Side-chain substitutions in a nanobody directed at a TfoX domain protein

The target is a TfoX N-terminal domain-containing protein from Rubellimicrobium mesophilum, and the sequence used may represent a single domain. Its site is a largely nonpolar surface formed by two helical stretches and adjoining loops. The binder is a 112-residue nanobody, numbered sequentially rather than by an antibody scheme. Every structure described here is computed, and each gain or loss in binding is likewise an estimate, not a measurement.

Target sequence: MDLAMRDRDLEQRLRADLTTRDGITETTMFGSLAFLLRGNLLACASHEGLLARLGRGNEGWALALPGVTTPMSGTRSMKGWVRLPPGLAADPALRARVLDAATAFVASLPPK

Starting nanobody: EVQLVESGGGLVQAGGSLRLSCVASGITISTSVMAWYRQPPGNERDWVATILRGVIAYADSVKGRFTVSRDNAKNTLYLQMNSLEPEDTATYYCWDIYKNIWGQGTLVTVSS

Computed backbone of the complex, before any changes:
């Protein structure tokens, strides 16, 4: 059984925040809505909140917020990524700060 | 209008101490998410510390040497910097994350 669950409200909020930015595309990854910037994974929405790629060394300010964690891939931590729990991801000011930081980092990567 | 003003920077010898202040107007710092950043000459801004509701996190490079505090009556955020090293030379900024407002910065120079 696929245990991945979507958060349609968060998905809509991310679309509203991101659709005006150049180079954004959407896809589904592991049952979650994912946003790419020029082919590089930027952010994902799920029932566990907002996953965002801030880049190694750029995630400290966000990890200081209560409930923000480094996501895991199996047993390995995904350094440079953060997960905002749904309550924080619902905050438009914090979400904007996270998405702006993620956009800035991912824009520095070679397109795919 | 929200305004943040940093002060307390200057020239100090390695091993010395300084205390920086960030005076806020137009907001109440105890209800916001505040951060210290620094920008070494010719480099990008680096995260130093974040405070939210009394919970403080520090960058590894400053942990144990720097302490964040605040005085709510004066609406002021502090950064106590001890055991300063030449690598701490930078312009130091405070940042109101919710309002996305930065101060103008205060220069700290640590001589060997």
């Amino acid at each position: 059984m696929d245990l991945a669950m979507r958060d349609r409200d968060l998905e809509q909020r991310l679309r509203a925040d991101l659709t005006t930015r150049d180079g954004i595309t959407e896809t589904t990854m592991f049952g979650s809505l994912a946003f790419l910037l020029r082919g590089n994974l930027l952010a994902c929405a799920s029932h566990e909140g907002l996953l965002a790629r801030l880049g190694r060394g750029n995630e400290g300010w966000a990890l200081a917020l209560p409930g923000v964690t480094t996501p895991m891939s199996g047993t390995r931590s995904m350094k440079g990524w953060v997960r905002l729990p749904p309550g924080l991801a619902a905050d438009p000011a914090l979400r904007a700060r996270v998405l702006d930081a993620a956009t800035a980092f991912v824009a520095s990567l070679p397109p795919k | 209008e929200v305004q943040l003003v940093e002060s307390g920077g200057g020239l100090v010898q390695a091993g010395g101490s300084l205390r920086l202040s960030c005076v806020a107007s137009g907001i109440t710092i105890s209800t916001s998410v505040m951060a210290w950043y620094r920008q070494p000459p010719g480099n990008e801004r680096d995260w130093v510390a974040t405070i939210l509701r009394g919970v403080i996190a520090y960058a590894d490079s400053v942990k144990g040497r720097f302490t964040v505090s605040r005085d709510n009556a004066k609406n002021t955020l502090y950064l106590q910097m001890n055991s300063l090293e030449p690598e701490d030379t930078a312009t130091y900024y405070c940042w109101d994350i919710y309002k996305n407002i930065w101060g103008q910065g205060t220069l700290v120079t640590v001589s060997s």

Initially, the nanobody's framework residues Tyr37 and Trp47 and its CDR3 residues Trp95 and Ile97 gather around target Trp61. CDR2 covers target Ala64, Leu65 and Pro66, while CDR3 also reaches Ala93, Leu94 and Arg97. Each round modifies the parent, meaning the best design so far, and is judged against it. All substitutions are in the nanobody.

In round 1, p.Trp95Glu is expected to give a weaker binder. The parent's indole ring lies against target Trp61, whereas the variant has no reliably modelled placement. A charged carboxylate is probably a poor replacement for a broad aromatic surface.

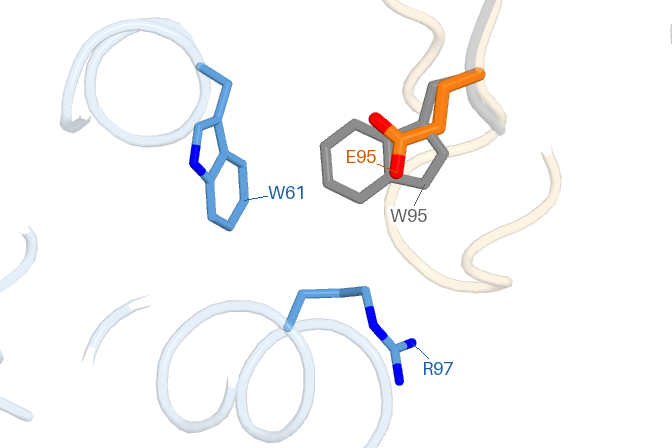
The p.Trp95Glu variant on the parent's pose near target Trp61 and Arg97, with the old side chain gray, the new one orange and target residues blue. In every panel, a dashed line is a polar contact in that particular model; the discussion ignores those that don't recur across predictions.

Round 2 introduces p.Asn100Lys, which is predicted to weaken binding. Asn100 in CDR3 rests against target Arg97, so lysine may bring two positive charges together, although the variant's position is too uncertain to show this.

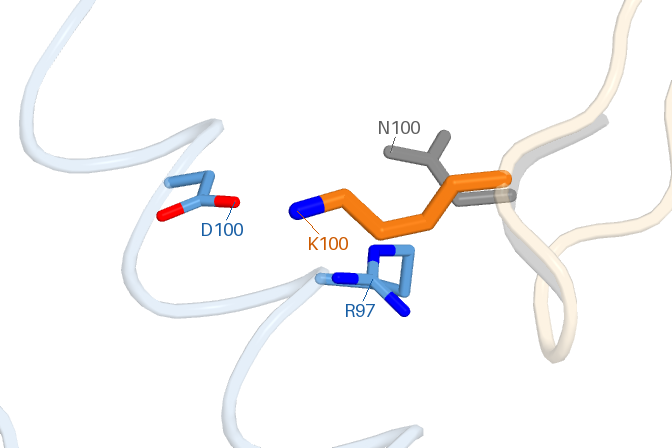
The p.Asn100Lys variant on the parent's pose, with target Arg97 and Asp100.

With p.Tyr98Phe, round 3 is expected to yield a weaker binder. Tyr98 in CDR3 contacts target Ala93 and Leu94. Removing only its hydroxyl leaves the binding mode unresolved, suggesting that a purely nonpolar ring is insufficient here.

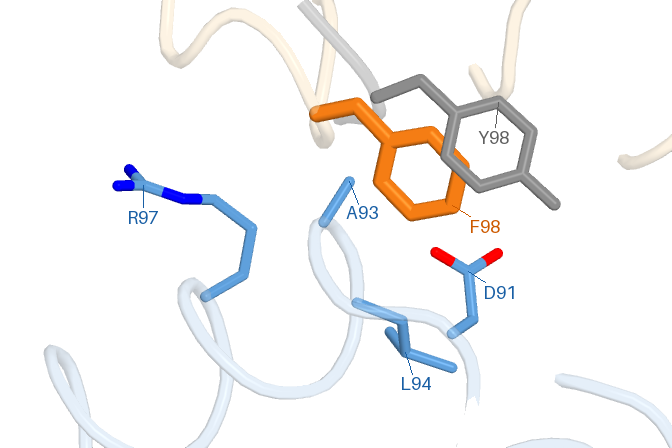
A close-up of p.Tyr98Phe with target Asp91, Ala93, Leu94 and Arg97.

Round 4 tests p.Tyr98Gly, and the expectation is weaker binding. No dependable complex emerges, perhaps because glycine offers no side chain to target Ala93 and Leu94 and makes the loop more flexible.

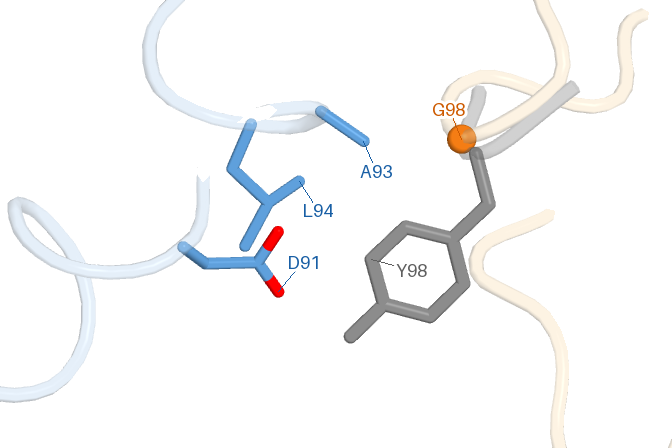
The p.Tyr98Gly variant on the parent's pose, with target Asp91, Ala93 and Leu94.

The round 5 variant, p.Ile97Leu + p.Tyr98Lys, is expected to be a weaker binder. In the parent, Ile97 spans target Trp61 and Arg97, next to the Tyr98 contacts. The variant's contacts cannot be established, and this round cannot apportion the loss between the substitutions.

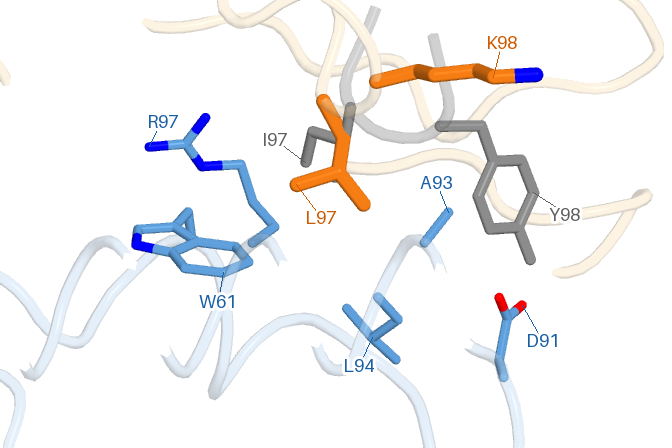
The pair p.Ile97Leu + p.Tyr98Lys with target Trp61, Asp91, Ala93, Leu94 and Arg97.

In round 6, p.Leu52Ile lowers the predicted affinity. Leu52 in CDR2 lies on target Leu65 and Pro66, but its isomer yields no trustworthy arrangement. Branching closer to the backbone may fit poorly against this target loop.

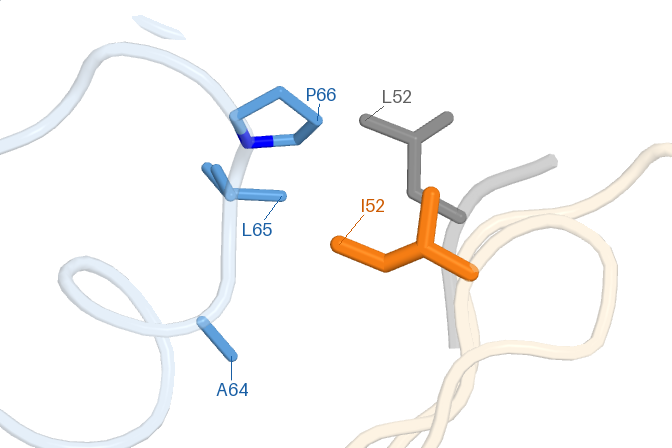
A close-up of p.Leu52Ile with target Ala64, Leu65 and Pro66.

Round 7 brings p.Ile97Asp, expected to make a weaker binder. Although aspartate could in principle pair with target Arg97, no settled pose results. Losing isoleucine's nonpolar contact with target Trp61 plausibly outweighs any such attraction.

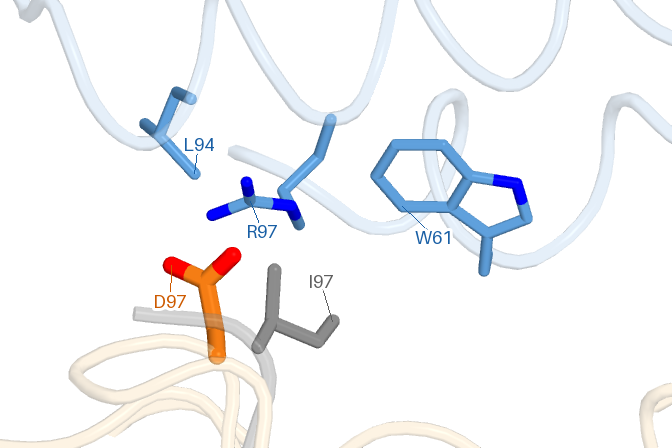
The p.Ile97Asp variant on the parent's pose, with target Trp61, Leu94 and Arg97.

For round 8, p.Ile97Leu alone is predicted to bind more weakly, with its placement uncertain. Leucine keeps the size and hydrophobicity of isoleucine, so the space beside target Trp61 and Arg97 appears sensitive to shape. This substitution could also account for the round 5 result.

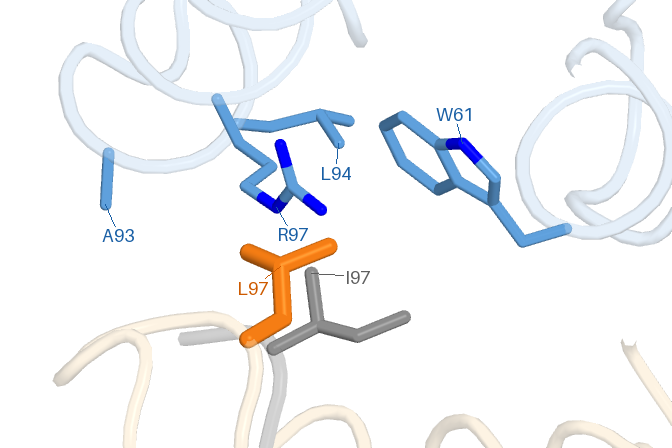
A close-up of p.Ile97Leu with target Trp61, Ala93, Leu94 and Arg97.

In round 9, p.Tyr98Arg + p.Lys99Asn is expected to give a stronger binder. Arg98 retains tyrosine's contacts with target Ala93 and Leu94, and adds a salt bridge to Asp91 and a backbone hydrogen bond with Arg97. Its long chain can lie along nonpolar surface while its charged tip reaches the carboxylate. Position 99 makes no persistent contact before or after, so arginine is the likelier cause, though it is not tested alone. Both substitutions enter the parent.

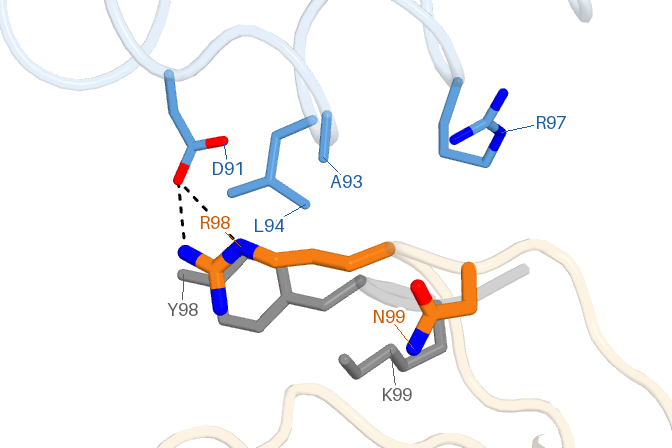
The pair p.Tyr98Arg + p.Lys99Asn with target Asp91, Ala93, Leu94 and Arg97.

Round 10 combines p.Thr50Val + p.Arg98Trp, and a much weaker binder is expected. Valine removes the hydroxyl from a CDR2 residue touching target Ala64, and tryptophan cannot form the salt bridge to Asp91. Either change might explain the lack of a well-defined complex.

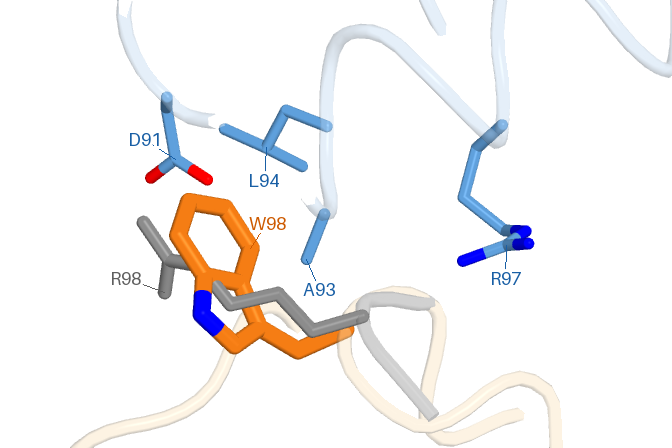
The p.Arg98Trp substitution on the parent's pose, with target Asp91, Ala93, Leu94 and Arg97.

With p.Thr50Ile + p.Asn100Ser in round 11, predicted binding falls sharply. Isoleucine adds nonpolar bulk beside target Ala64, while serine shortens the side chain that meets target Arg97. The variant cannot be positioned reliably, and the two effects are not separable.

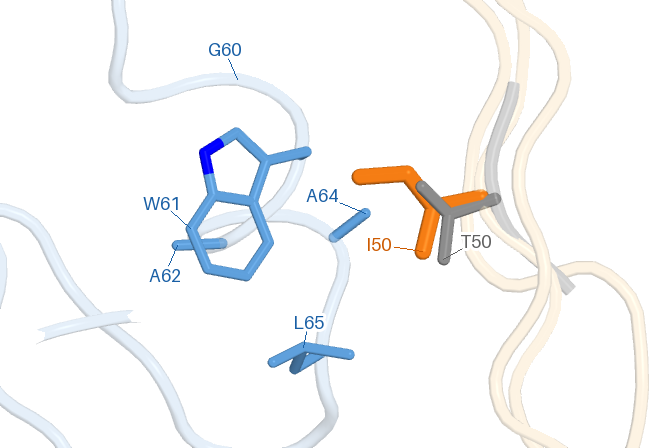
The p.Thr50Ile substitution on the parent's pose, with target Gly60, Trp61, Ala62, Ala64 and Leu65.

Round 12 applies p.Thr50Leu alone, which is expected to be a far weaker binder. Threonine's contact with target Ala64 gives way to an undetermined pose. All three replacements tried here lack a hydroxyl, suggesting a need for a small polar residue, although only leucine is examined in isolation.

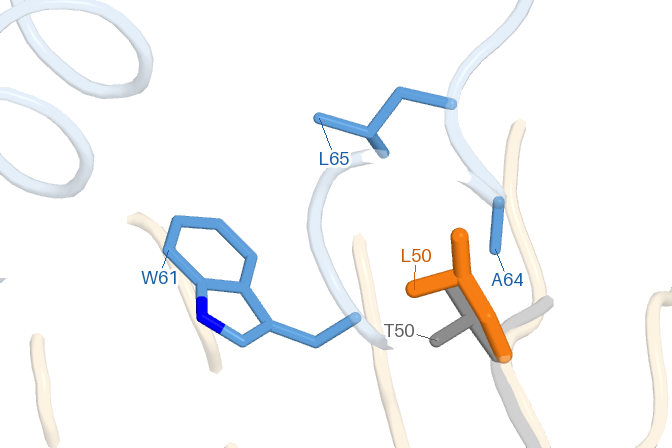
The p.Thr50Leu variant on the parent's pose, with target Trp61, Ala64 and Leu65.

In round 13, p.Ala57Ser + p.Arg98Tyr is predicted to weaken binding, and no firm binding mode is found. Restoring tyrosine forfeits the salt bridge to target Asp91, consistent with a role for arginine. However, serine also alters a CDR2 contact with target Ala64 and may contribute.

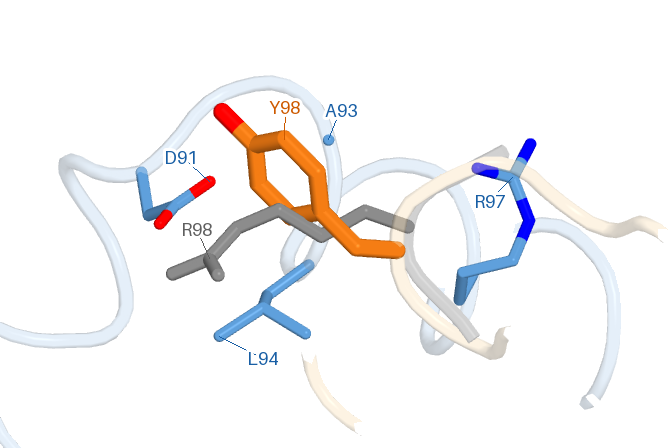
The p.Arg98Tyr substitution on the parent's pose, with target Asp91, Ala93, Leu94 and Arg97.

A single change, p.Ala57Lys, makes round 14's variant an expected stronger binder. Lysine touches target Ala64 just as alanine does, so the contacts do not explain the gain. Lys57 is carried forward.

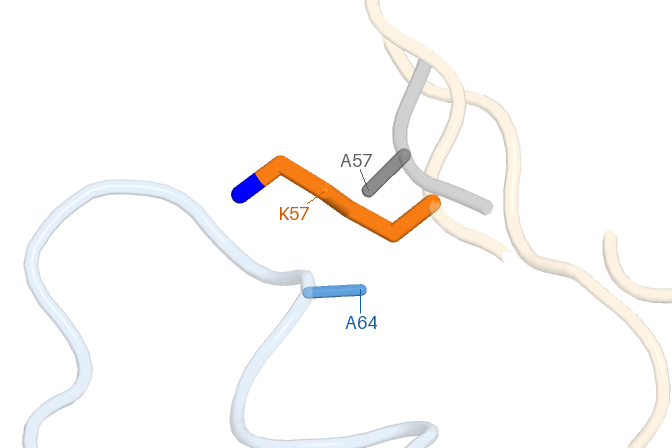
A close-up of p.Ala57Lys with target Ala64.

Round 15 joins p.Thr50Leu + p.Arg98Lys, and the result is expected to bind much more weakly. Neither the contact with target Ala64 nor the bridge to Asp91 can be confirmed. Since Leu50 alone causes a large predicted loss, this says little about whether lysine can stand in for arginine.

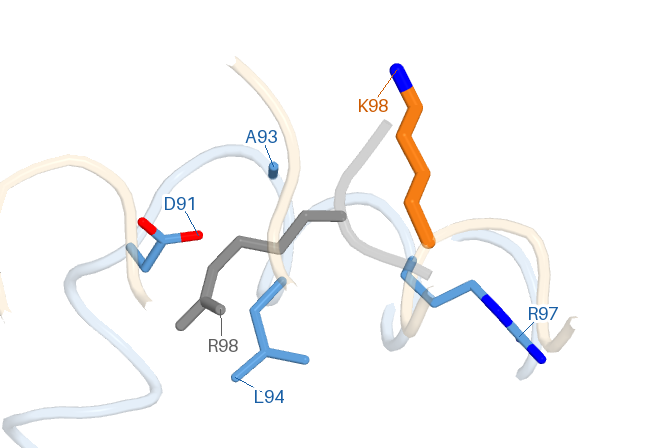
A close-up of p.Arg98Lys with target Asp91, Ala93, Leu94 and Arg97.

In round 16, p.Val33Tyr is expected to produce a stronger binder. Val33 in CDR1 only grazes target Leu65, whereas tyrosine lies against both Leu65 and Leu94. The larger ring probably fills unused space between the site's two halves. The parent now includes Tyr33.

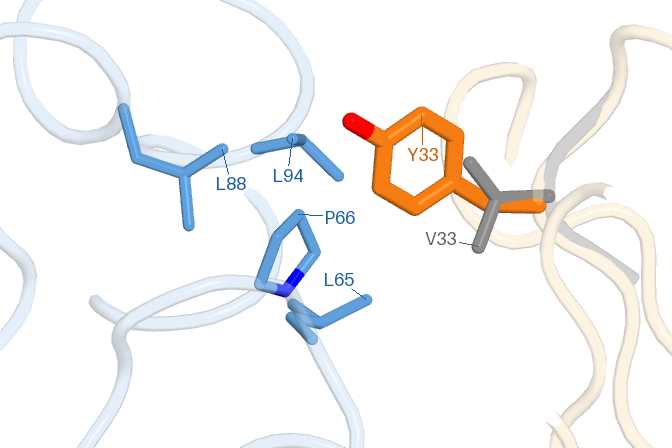
A close-up of p.Val33Tyr with target Leu65, Pro66, Leu88 and Leu94.

For round 17, p.Leu52Ser + p.Gly54Asp is expected to give a much stronger binder. In this parent Leu52 touches target Pro66; serine instead contacts Leu65 and hydrogen-bonds to the Ala64 backbone. Nearby, nanobody Arg53 now meets target Pro66, and Thr50 gains both packing against target Trp61 and a hydrogen bond to its backbone. A small polar residue may let CDR2 settle closer, which isoleucine would not. Position 54 has no lasting contact in either form, but an indirect contribution cannot be excluded. Both substitutions are retained.

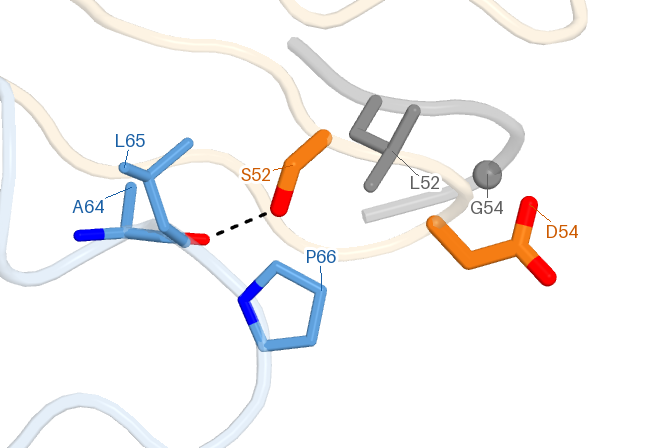
The pair p.Leu52Ser + p.Gly54Asp with target Ala64, Leu65 and Pro66.

The best design overall carries p.Val33Tyr + p.Leu52Ser + p.Gly54Asp + p.Ala57Lys + p.Tyr98Arg + p.Lys99Asn. It is expected to be a far stronger binder than the starting nanobody, and its interface is modelled with confidence.

Final nanobody: EVQLVESGGGLVQAGGSLRLSCVASGITISTSYMAWYRQPPGNERDWVATISRDVIKYADSVKGRFTVSRDNAKNTLYLQMNSLEPEDTATYYCWDIRNNIWGQGTLVTVSS

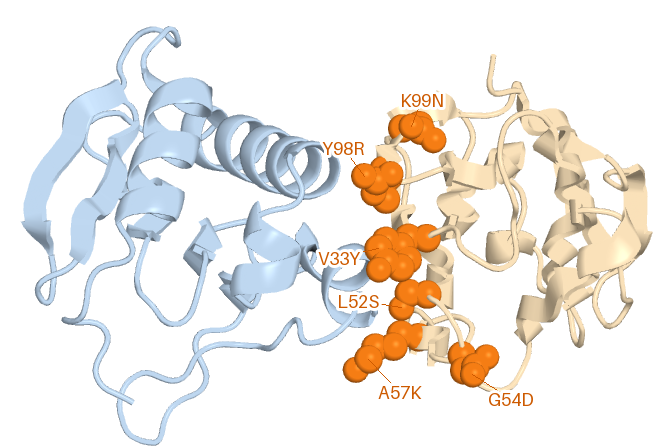
The whole final complex, with the target pale blue, the nanobody pale orange and side chains that differ from the start as orange spheres.

The predictions favor a nonpolar core supported by well-placed polar groups. Target Trp61 is enclosed by nanobody Tyr37, Trp47, Trp95 and Ile97, while a large aromatic residue at nanobody position 33 covers target Leu65, Pro66 and Leu94. Small hydroxyl-bearing residues at positions 50 and 52 suit the backbone of target Trp61 and Ala64. Arginine at 98 combines packing with a salt bridge to target Asp91, and lysine at 57, beside target Leu63 and Ala64, is favored for less evident reasons. The predictions disfavor acidic residues at 95 or 97, leucine at 50 or 97, isoleucine at 52, phenylalanine or glycine at 98, and lysine at 100, next to target Arg97.